Nanobody variants against a RelE/StbE family toxin

Our target is a bacterial addiction module toxin of the RelE/StbE family.

Target sequence: MNQYEIIVSKSAAKELSKLPKQVNNKIIKAILALSGDPRPNGAKKLRGISENWRIRIGDYRVIYAVADEILVVDIRKVGHRKDIYE

Starting nanobody, numbered sequentially along the chain: QVQLVETGGGLVQPGGSLRLSCAASGFTGTEGGSGWARQVPGKGLEWVSRILVFGEEDYQDSVKGRFTISRDNAKSTVYLQMNSLKPEDTAVYYCAKLIREGNYFYYLWGQGTQVTVSS

Folding the sequences together gives this model.
């Protein structure tokens, strides 16, 4: 049974701190769920050089990378869908 | 150069208390989990406690209720409050922090601080 450790970029942490409490709690709950399943239903693998993933929480998006060899989920961006370019 | 420096170890009687500190220097990177492990004489290294990025705390069963992990992100410092100390808590205590450098991840370890619980 794999348990991934969550790491959060400085910019993603800053964005989380700006969010209304209810939205922040929802997003943190979804991020924590990635520790048990880093590729849940609804996660989308993004195009590009890096293998990044995205999940949606209402109008918000979380961009993250998965390092399976060392069991890490690296949260790279958090933002409103209007502010996130995938 | 990234370094972790532990302080606060020492000699204490059974039932006593100590507070360990782990100060990080030389980085302002991604925030990840931090924690404490200990090396008991004649035994392997064992995890004692962790504090994860969103504040989740995890404790070895033998220290639950006696030890409390905390952190001060403004000071880049993690603490371990150790109460009701027992002789079996005697060990070298090391702090560890998950570090991201580029696309590479690893645990950085401090040099350790000796805790001795003895009459």
């Amino acid at each position: 049974m794999n348990q991934y450790e969550i790491i959060v970029s400085k910019s993603a942490a800053k964005e989380l701190s700006k969010l209304p409490k209810q939205v922040n709690n929802k997003i943190i709950k979804a991020i924590l769920a990635l520790s048990g399943d880093p590729r849940p239903n609804g996660a989308k693998k993004l195009r590009g050089i890096s293998e990044n993933w995205r999940i949606r929480i209402g109008d918000y998006r979380v961009i993250y990378a998965v390092a399976d060899e060392i069991l890490v989920v690296d949260i790279r961006k958090v933002g409103h869908r209007k502010d996130i370019y995938e | 150069q990234v370094q972790l420096v532990e302080t606060g170890g020492g000699l204490v009687q059974p039932g006593g208390s100590l507070r360990l500190s782990c100060a990080a220097s030389g980085f302002t990177g991604t925030e990840g989990g931090s924690g404490w492990a200990r090396q008991v004489p004649g035994k392997g290294l064992e995890w004692v406690s962790r504090i994860l990025v969103f504040g989740e705390e995890d404790y070895q069963d033998s220290v639950k209720g006696r030890f409390t992990i905390s952190r001060d992100n403004a000071k880049s410092t993690v603490y371990l409050q150790m109460n009701s100390l027992k002789p079996e808590d005697t060990a070298v205590y090391y702090c560890a922090k998950l570090i991201r450098e580029g696309n590479y991840f690893y645990y950085l370890w401090g040099q350790g601080t000796q805790v001795t619980v003895s009459s």

Every structure and effect here comes from computation, and none from experiment.

1. We begin in CDR1 of the nanobody with p.Gly32Asp, which is predicted to destabilize the complex. The glycine only brushes target Glu5, Ile6 and Ile7, and with aspartate the binder cannot be placed reliably. There may be little room here, and an acid could also repel Glu5. The starting design remains the current lead.

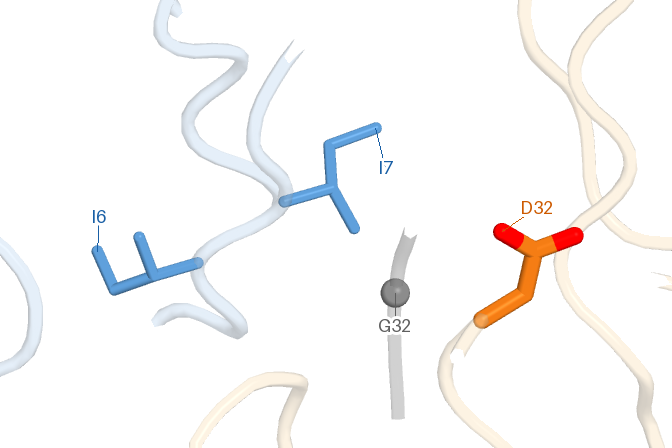
The p.Gly32Asp swap, with the old residue in gray, the new side chain in orange, and target Ile6 and Ile7 in blue. The close-ups each come from a single predicted structure, whose polar contacts are dashed; the text follows the consensus of the predictions, so the two can differ.

2. Over in CDR3, p.Tyr107Lys leaves predicted binding about the same. The tyrosine hydrogen-bonds to target Glu5, while lysine, despite its complementary charge, hardly engages it. Binder Glu31 also loses its backbone bond to target Val8, and binder Phe105 its packing against target Ile7. These losses carry no clear cost, but we keep tyrosine.

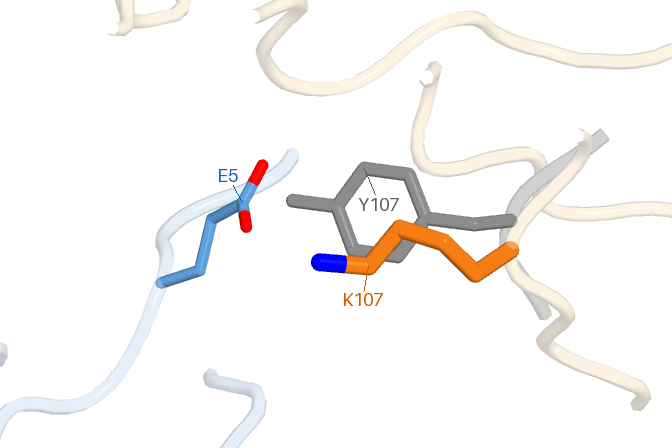
The p.Tyr107Lys swap beside target Glu5.

3. With p.Gly29Ser in CDR1, the modelled interaction gets stronger. Neither residue keeps a steady contact with the toxin, but nearby binder Glu31 gains a hydrogen bond to the backbone of target Lys10. Serine is less flexible than glycine, so it may help indirectly by shaping the loop. This mutant becomes the current lead.

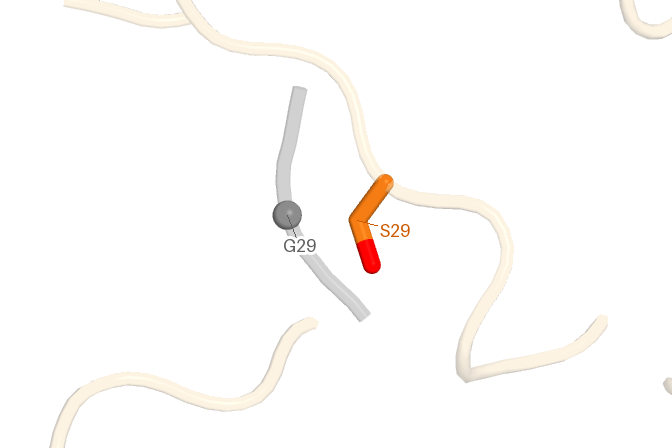
The p.Gly29Ser swap, with the old binder laid onto the new pose and no target residue near enough to draw.

4. Further along CDR1, p.Glu31Ile is computed to be roughly neutral. Glutamate lies along target Ile7 through Lys10, bonding to the backbones of Val8 and Lys10. Isoleucine retains the main-chain bond to Val8 and the packing on Lys10. Binder Thr28 and Ser29 gain backbone bonds to Lys10, and binder Thr30 meets Ile7, while binder Leu52 leaves target Glu5. Gains and losses may cancel, and glutamate stays.

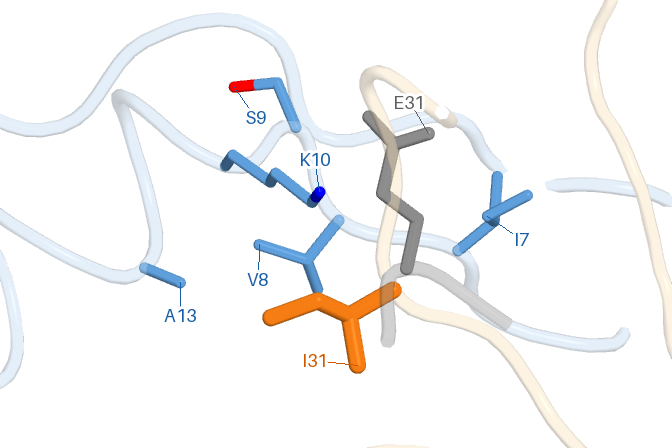
The p.Glu31Ile swap with target Ile7, Val8, Ser9, Lys10 and Ala13.

5. The CDR3 swap p.Leu98Ala is predicted to diminish binding sharply. Leucine rests against target Glu5, Ile7 and Val72, whereas the alanine mutant has no dependable binding pose. A methyl group is probably too small to cover this patch of the toxin's strands. We retain leucine.

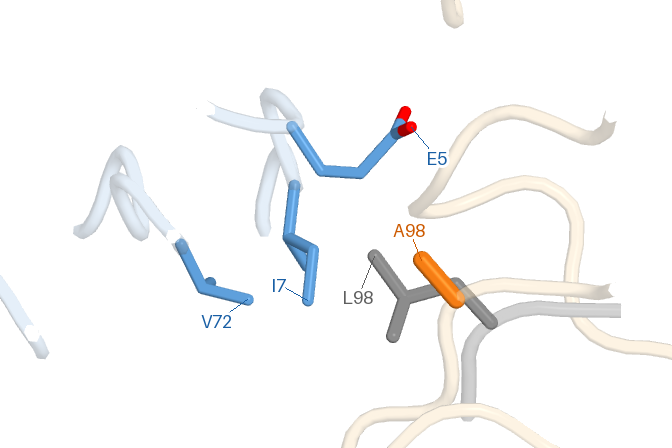
The p.Leu98Ala swap with target Glu5, Ile7 and Val72.

6. Back in CDR1, p.Gly32Leu is computed to be highly unfavorable. Glycine's glancing contact with target Glu5 and Ile7 gives way to an uncertain placement of the binder. Both an acidic and a hydrophobic replacement have now done worse, suggesting that this position needs glycine's small size or backbone freedom. Glycine stays.

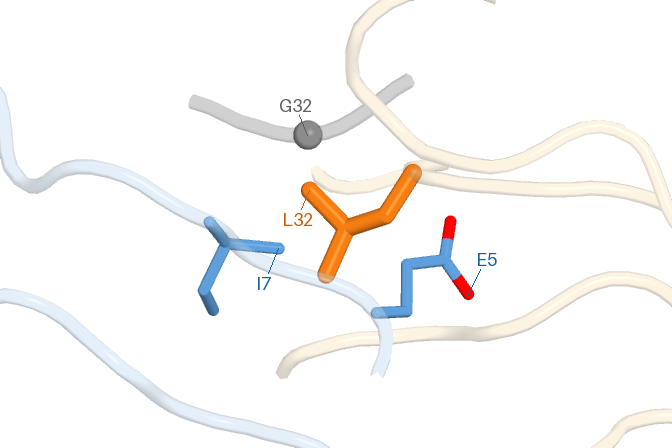
The p.Gly32Leu swap near target Glu5 and Ile7.

7. Now take p.Arg100Gln in CDR3: predicted binding is much weaker. The arginine forms a salt bridge with target Asp74, although it also sits near the positive charge of target Arg76. Neutral glutamine yields no trustworthy pose. The bridge seems to be worth more than any relief from repulsion, and we keep arginine.

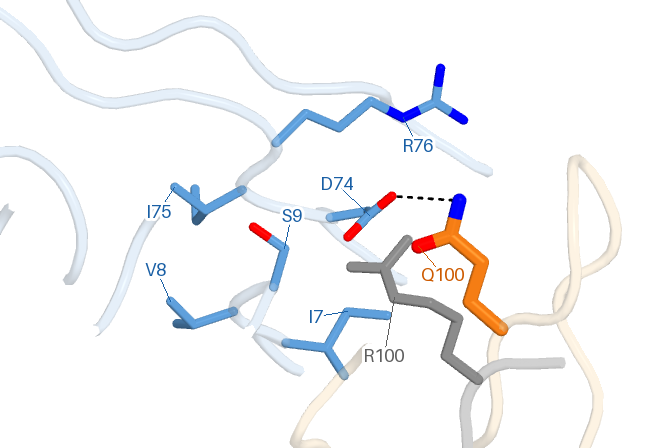
The p.Arg100Gln swap with target Ile7, Val8, Ser9, Asp74, Ile75 and Arg76.

8. With p.Leu98Tyr in CDR3, the modelled interaction gets weaker. Tyrosine still meets target Glu5 and Ile7, and it trades leucine's contact with Val72 for packing on Ile6 and a hydrogen bond to that residue's backbone. The binder adopts a different pose, however, perhaps because the ring does not fit the original one. Leucine stays.

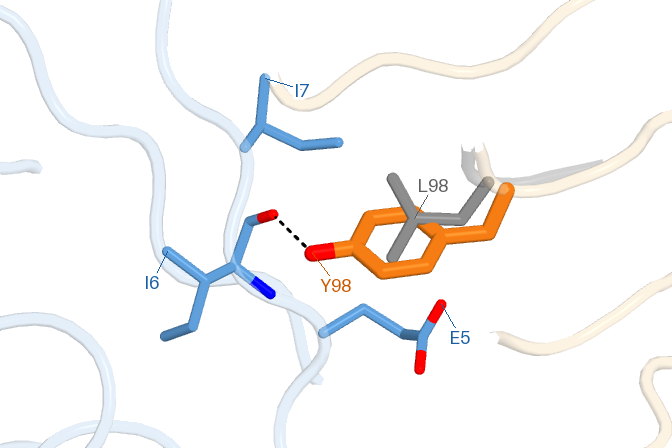
The p.Leu98Tyr swap with target Glu5, Ile6 and Ile7, the old binder laid onto the new pose.

9. Turning to CDR2, p.Leu52Tyr is predicted to boost binding greatly. Both side chains lie against target Glu5, and elsewhere binder Glu56 loses contact with target Leu32. The broader ring might cover Glu5 better, but the contacts do not explain so large a gain. This mutant, which also carries Ser29, is now the current lead.

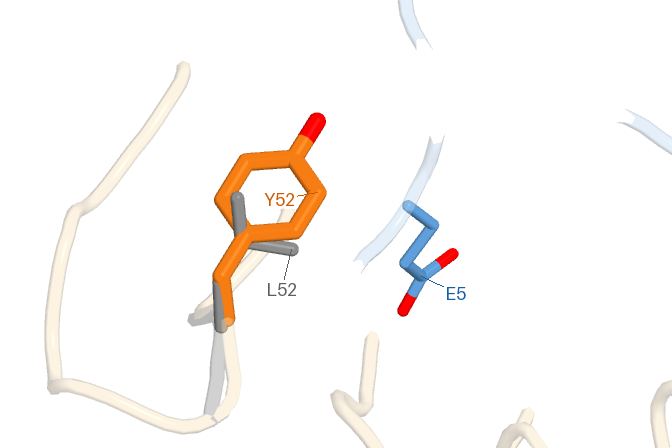
The p.Leu52Tyr swap beside target Glu5.

10. In CDR3, p.Phe105Tyr is predicted to stabilize the complex. Either ring covers target Ile7, Ala67, Ile70, Val72 and Asp74, but tyrosine also hydrogen-bonds to Asp74 and Arg76. We have a hydrophobic patch with a charged rim, and a ring tipped with a hydroxyl appears to suit both parts. Tyr105 joins the current lead.

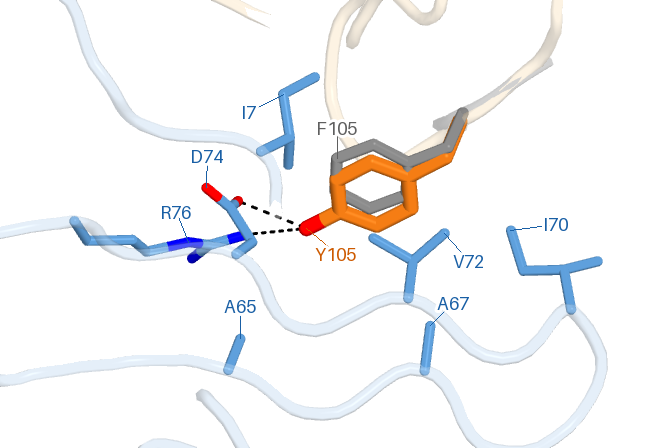
The p.Phe105Tyr swap with target Ile7, Ala65, Ala67, Ile70, Val72, Asp74 and Arg76.

11. Predicted binding is weaker for the CDR3 mutant p.Leu98Val. Like leucine in the current lead, valine contacts target Glu5 and Ile7, and it adds Val72, but the pose shifts. Binder Trp47 and Arg50 reach the toxin's N-terminus, while binder Thr28 and Ser29 lose backbone bonds to target Lys10, and binder Thr30 leaves Ile7. Leucine, which we keep, seems to have a shape that alanine, tyrosine and valine cannot match.

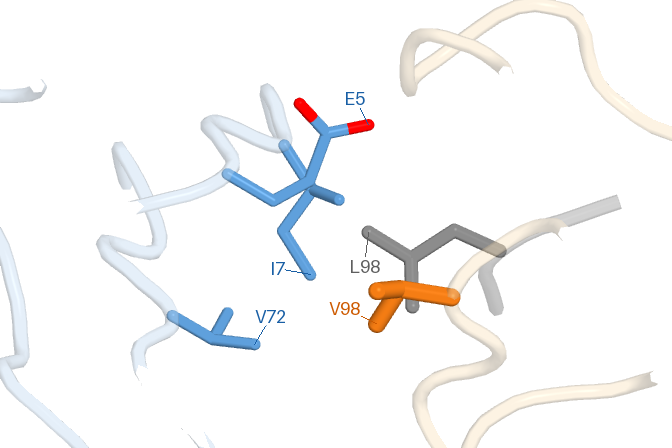
The p.Leu98Val swap with target Glu5, Ile7 and Val72.

12. The CDR1 swap p.Ser29Glu makes little difference to the modelled interaction. In the current lead, the serine's backbone bonds to the backbone of target Lys10, and glutamate does the same. A main-chain contact plausibly tolerates either side chain, and both are less flexible than the original glycine. We continue with serine.

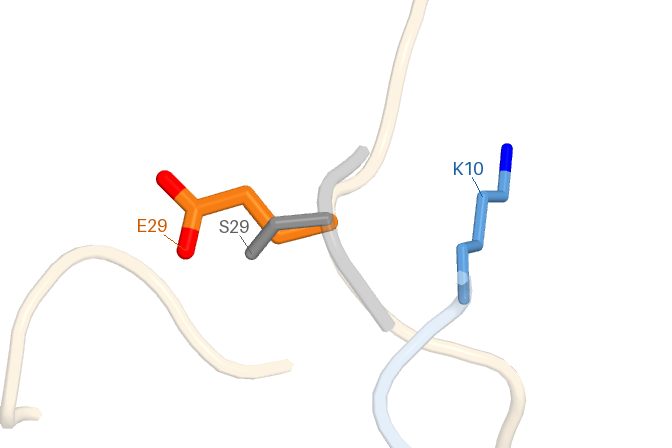
The p.Ser29Glu swap beside target Lys10.

13. In CDR2, p.Phe54Ser is predicted to destabilize the complex severely. Phenylalanine nestles among target Val8, on a strand, and Leu16, Ile28, Ile31 and Leu32, on helices. With serine, no convincing pose emerges. A small polar group presumably leaves this hydrophobic pocket unfilled, and we keep phenylalanine.

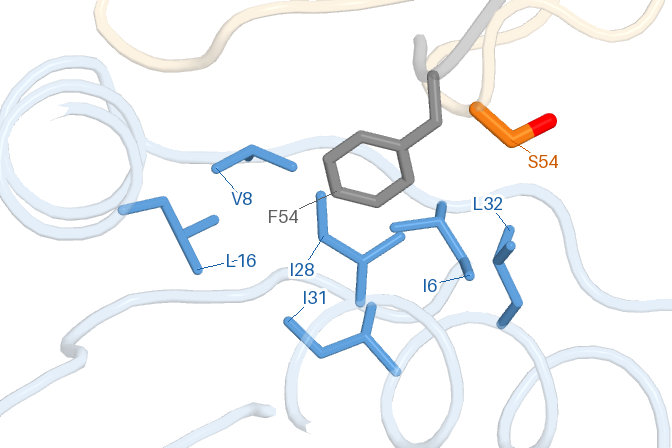
The p.Phe54Ser mutant laid onto the earlier design's pose, with target Ile6, Val8, Leu16, Ile28, Ile31 and Leu32.

14. With p.Glu31Pro in CDR1, the modelled interaction gets far weaker. The backbone bond to target Val8 survives, proline packs against that residue, and binder Gly33, Leu98 and Arg100 gain contacts. Yet binder Thr28 and Ser29 lose their bonds to target Lys10, and binder Thr30 comes off target Ile7. Since isoleucine is tolerated here in an earlier design, proline's constrained backbone is the likely problem. Glutamate stays.

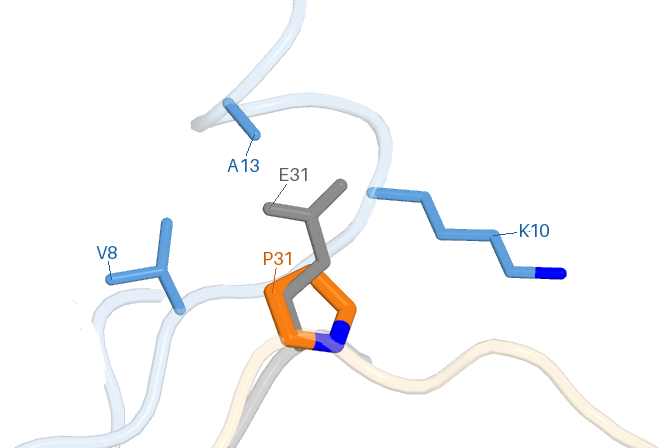
The p.Glu31Pro swap with target Val8, Lys10 and Ala13.

15. The CDR3 swap p.Ile99Tyr is computed to be strongly unfavorable. Isoleucine only grazes target Ile7, and tyrosine makes no lasting contact. Binder Leu98 picks up target Val72, but binder Thr28 and Thr30 let go of target Lys10 and Val8, respectively. The direct contacts explain little, though the bulkier ring may disturb how the loops sit. We retain isoleucine.

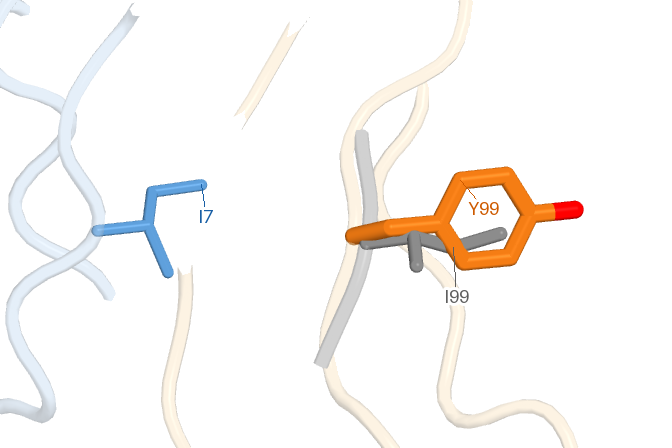
The p.Ile99Tyr swap near target Ile7.

16. Staying in CDR3, p.Tyr105Arg is predicted to diminish binding. Arginine makes a salt bridge with target Asp74 but gives up tyrosine's bond to Arg76 and its packing on Ile7, Ala67, Ile70 and Val72. Binder Thr30 also loses target Ile7 and Val8. A charge pair apparently cannot replace the ring's hydrophobic coverage, and tyrosine stays.

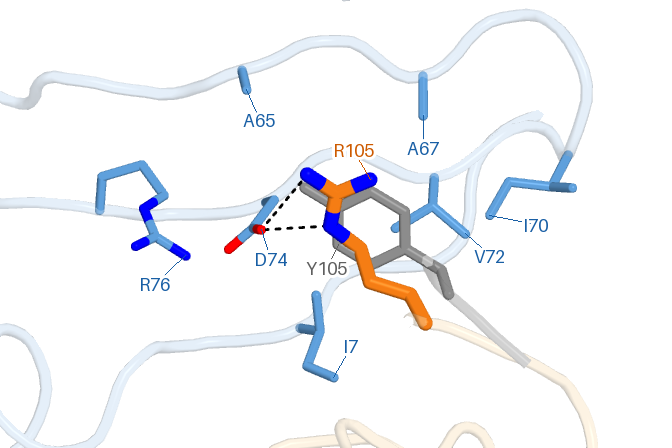
The p.Tyr105Arg swap with target Ile7, Ala65, Ala67, Ile70, Val72, Asp74 and Arg76.

17. For p.Tyr107His, also in CDR3, predicted binding is essentially unchanged. Tyrosine's hydrogen bond to target Glu5 gives way to a faint contact. Together with the lysine result, this suggests that the bond contributes little. The current lead stands.

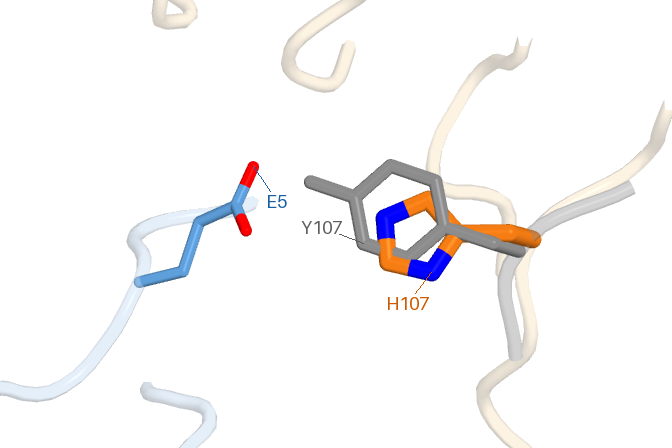
The p.Tyr107His swap beside target Glu5.

18. The CDR2 swap p.Val53Gly makes predicted binding far weaker. Valine sits against target Ile6 and Val8, while glycine holds neither, and the pose shifts. Binder Glu31 and Trp47 find new contacts, but binder Thr28 and Ser29 release target Lys10, and binder Thr30 leaves target Ile7. Valine probably helps seat the binder along this strand, and we keep it.

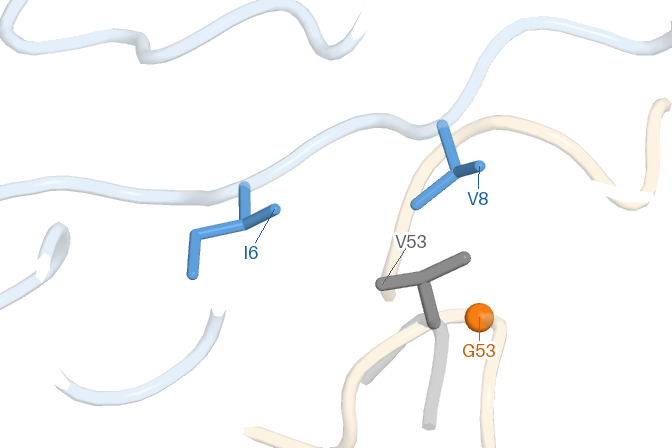
The p.Val53Gly swap with target Ile6 and Val8.

19. In CDR3, p.Arg100Ser is computed to be unfavorable. Arginine packs against target Asp74 and pairs with its charge, whereas serine scarcely reaches Asp74 or Ile7. As with glutamine, losing the salt bridge is the likely cost, though the contacts do not show why serine's penalty is smaller. Arginine stays.

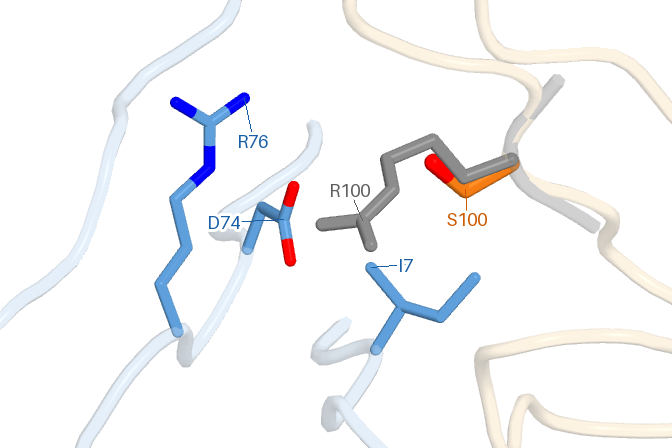
The p.Arg100Ser swap with target Ile7, Asp74 and Arg76.

That leaves p.Gly29Ser/p.Leu52Tyr/p.Phe105Tyr as our best design. Its interface is modelled with confidence, and its predicted binding is far stronger than that of the starting nanobody.

Final sequence: QVQLVETGGGLVQPGGSLRLSCAASGFTSTEGGSGWARQVPGKGLEWVSRIYVFGEEDYQDSVKGRFTISRDNAKSTVYLQMNSLKPEDTAVYYCAKLIREGNYYYYLWGQGTQVTVSS

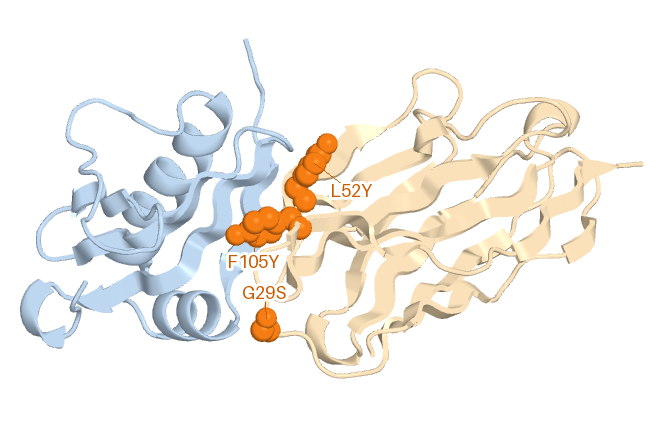
The whole final complex, with the target in pale blue, the binder in pale orange, and side chains that differ from the start as orange spheres.

So what does this toxin want from a binder? The predictions favor hydrophobic side chains of well-matched size: a large one such as Phe54 in the pocket between strand and helices, Val53 against target Ile6 and Val8, and Leu98 over target Glu5 and Ile7. Around target Asp74, they favor a positive charge at binder position 100 and a tyrosine at 105, which combines packing with hydrogen bonding. Beside target Glu5, which forms a salt bridge with binder Arg50 in the final model, they much prefer tyrosine to leucine at binder position 52.

In CDR1, the predictions favor a backbone able to pair with target Val8 and Lys10, with serine or glutamate at binder position 29 and glycine at 32. Binder position 31 accepts isoleucine, and position 107 in CDR3 accepts lysine or histidine. The changes they advise avoiding in the binder are proline at 31, a side chain at 32, shrinking 53 or 54, resizing 98, tyrosine at 99, neutralizing 100, and trading the ring at 105 for a charge.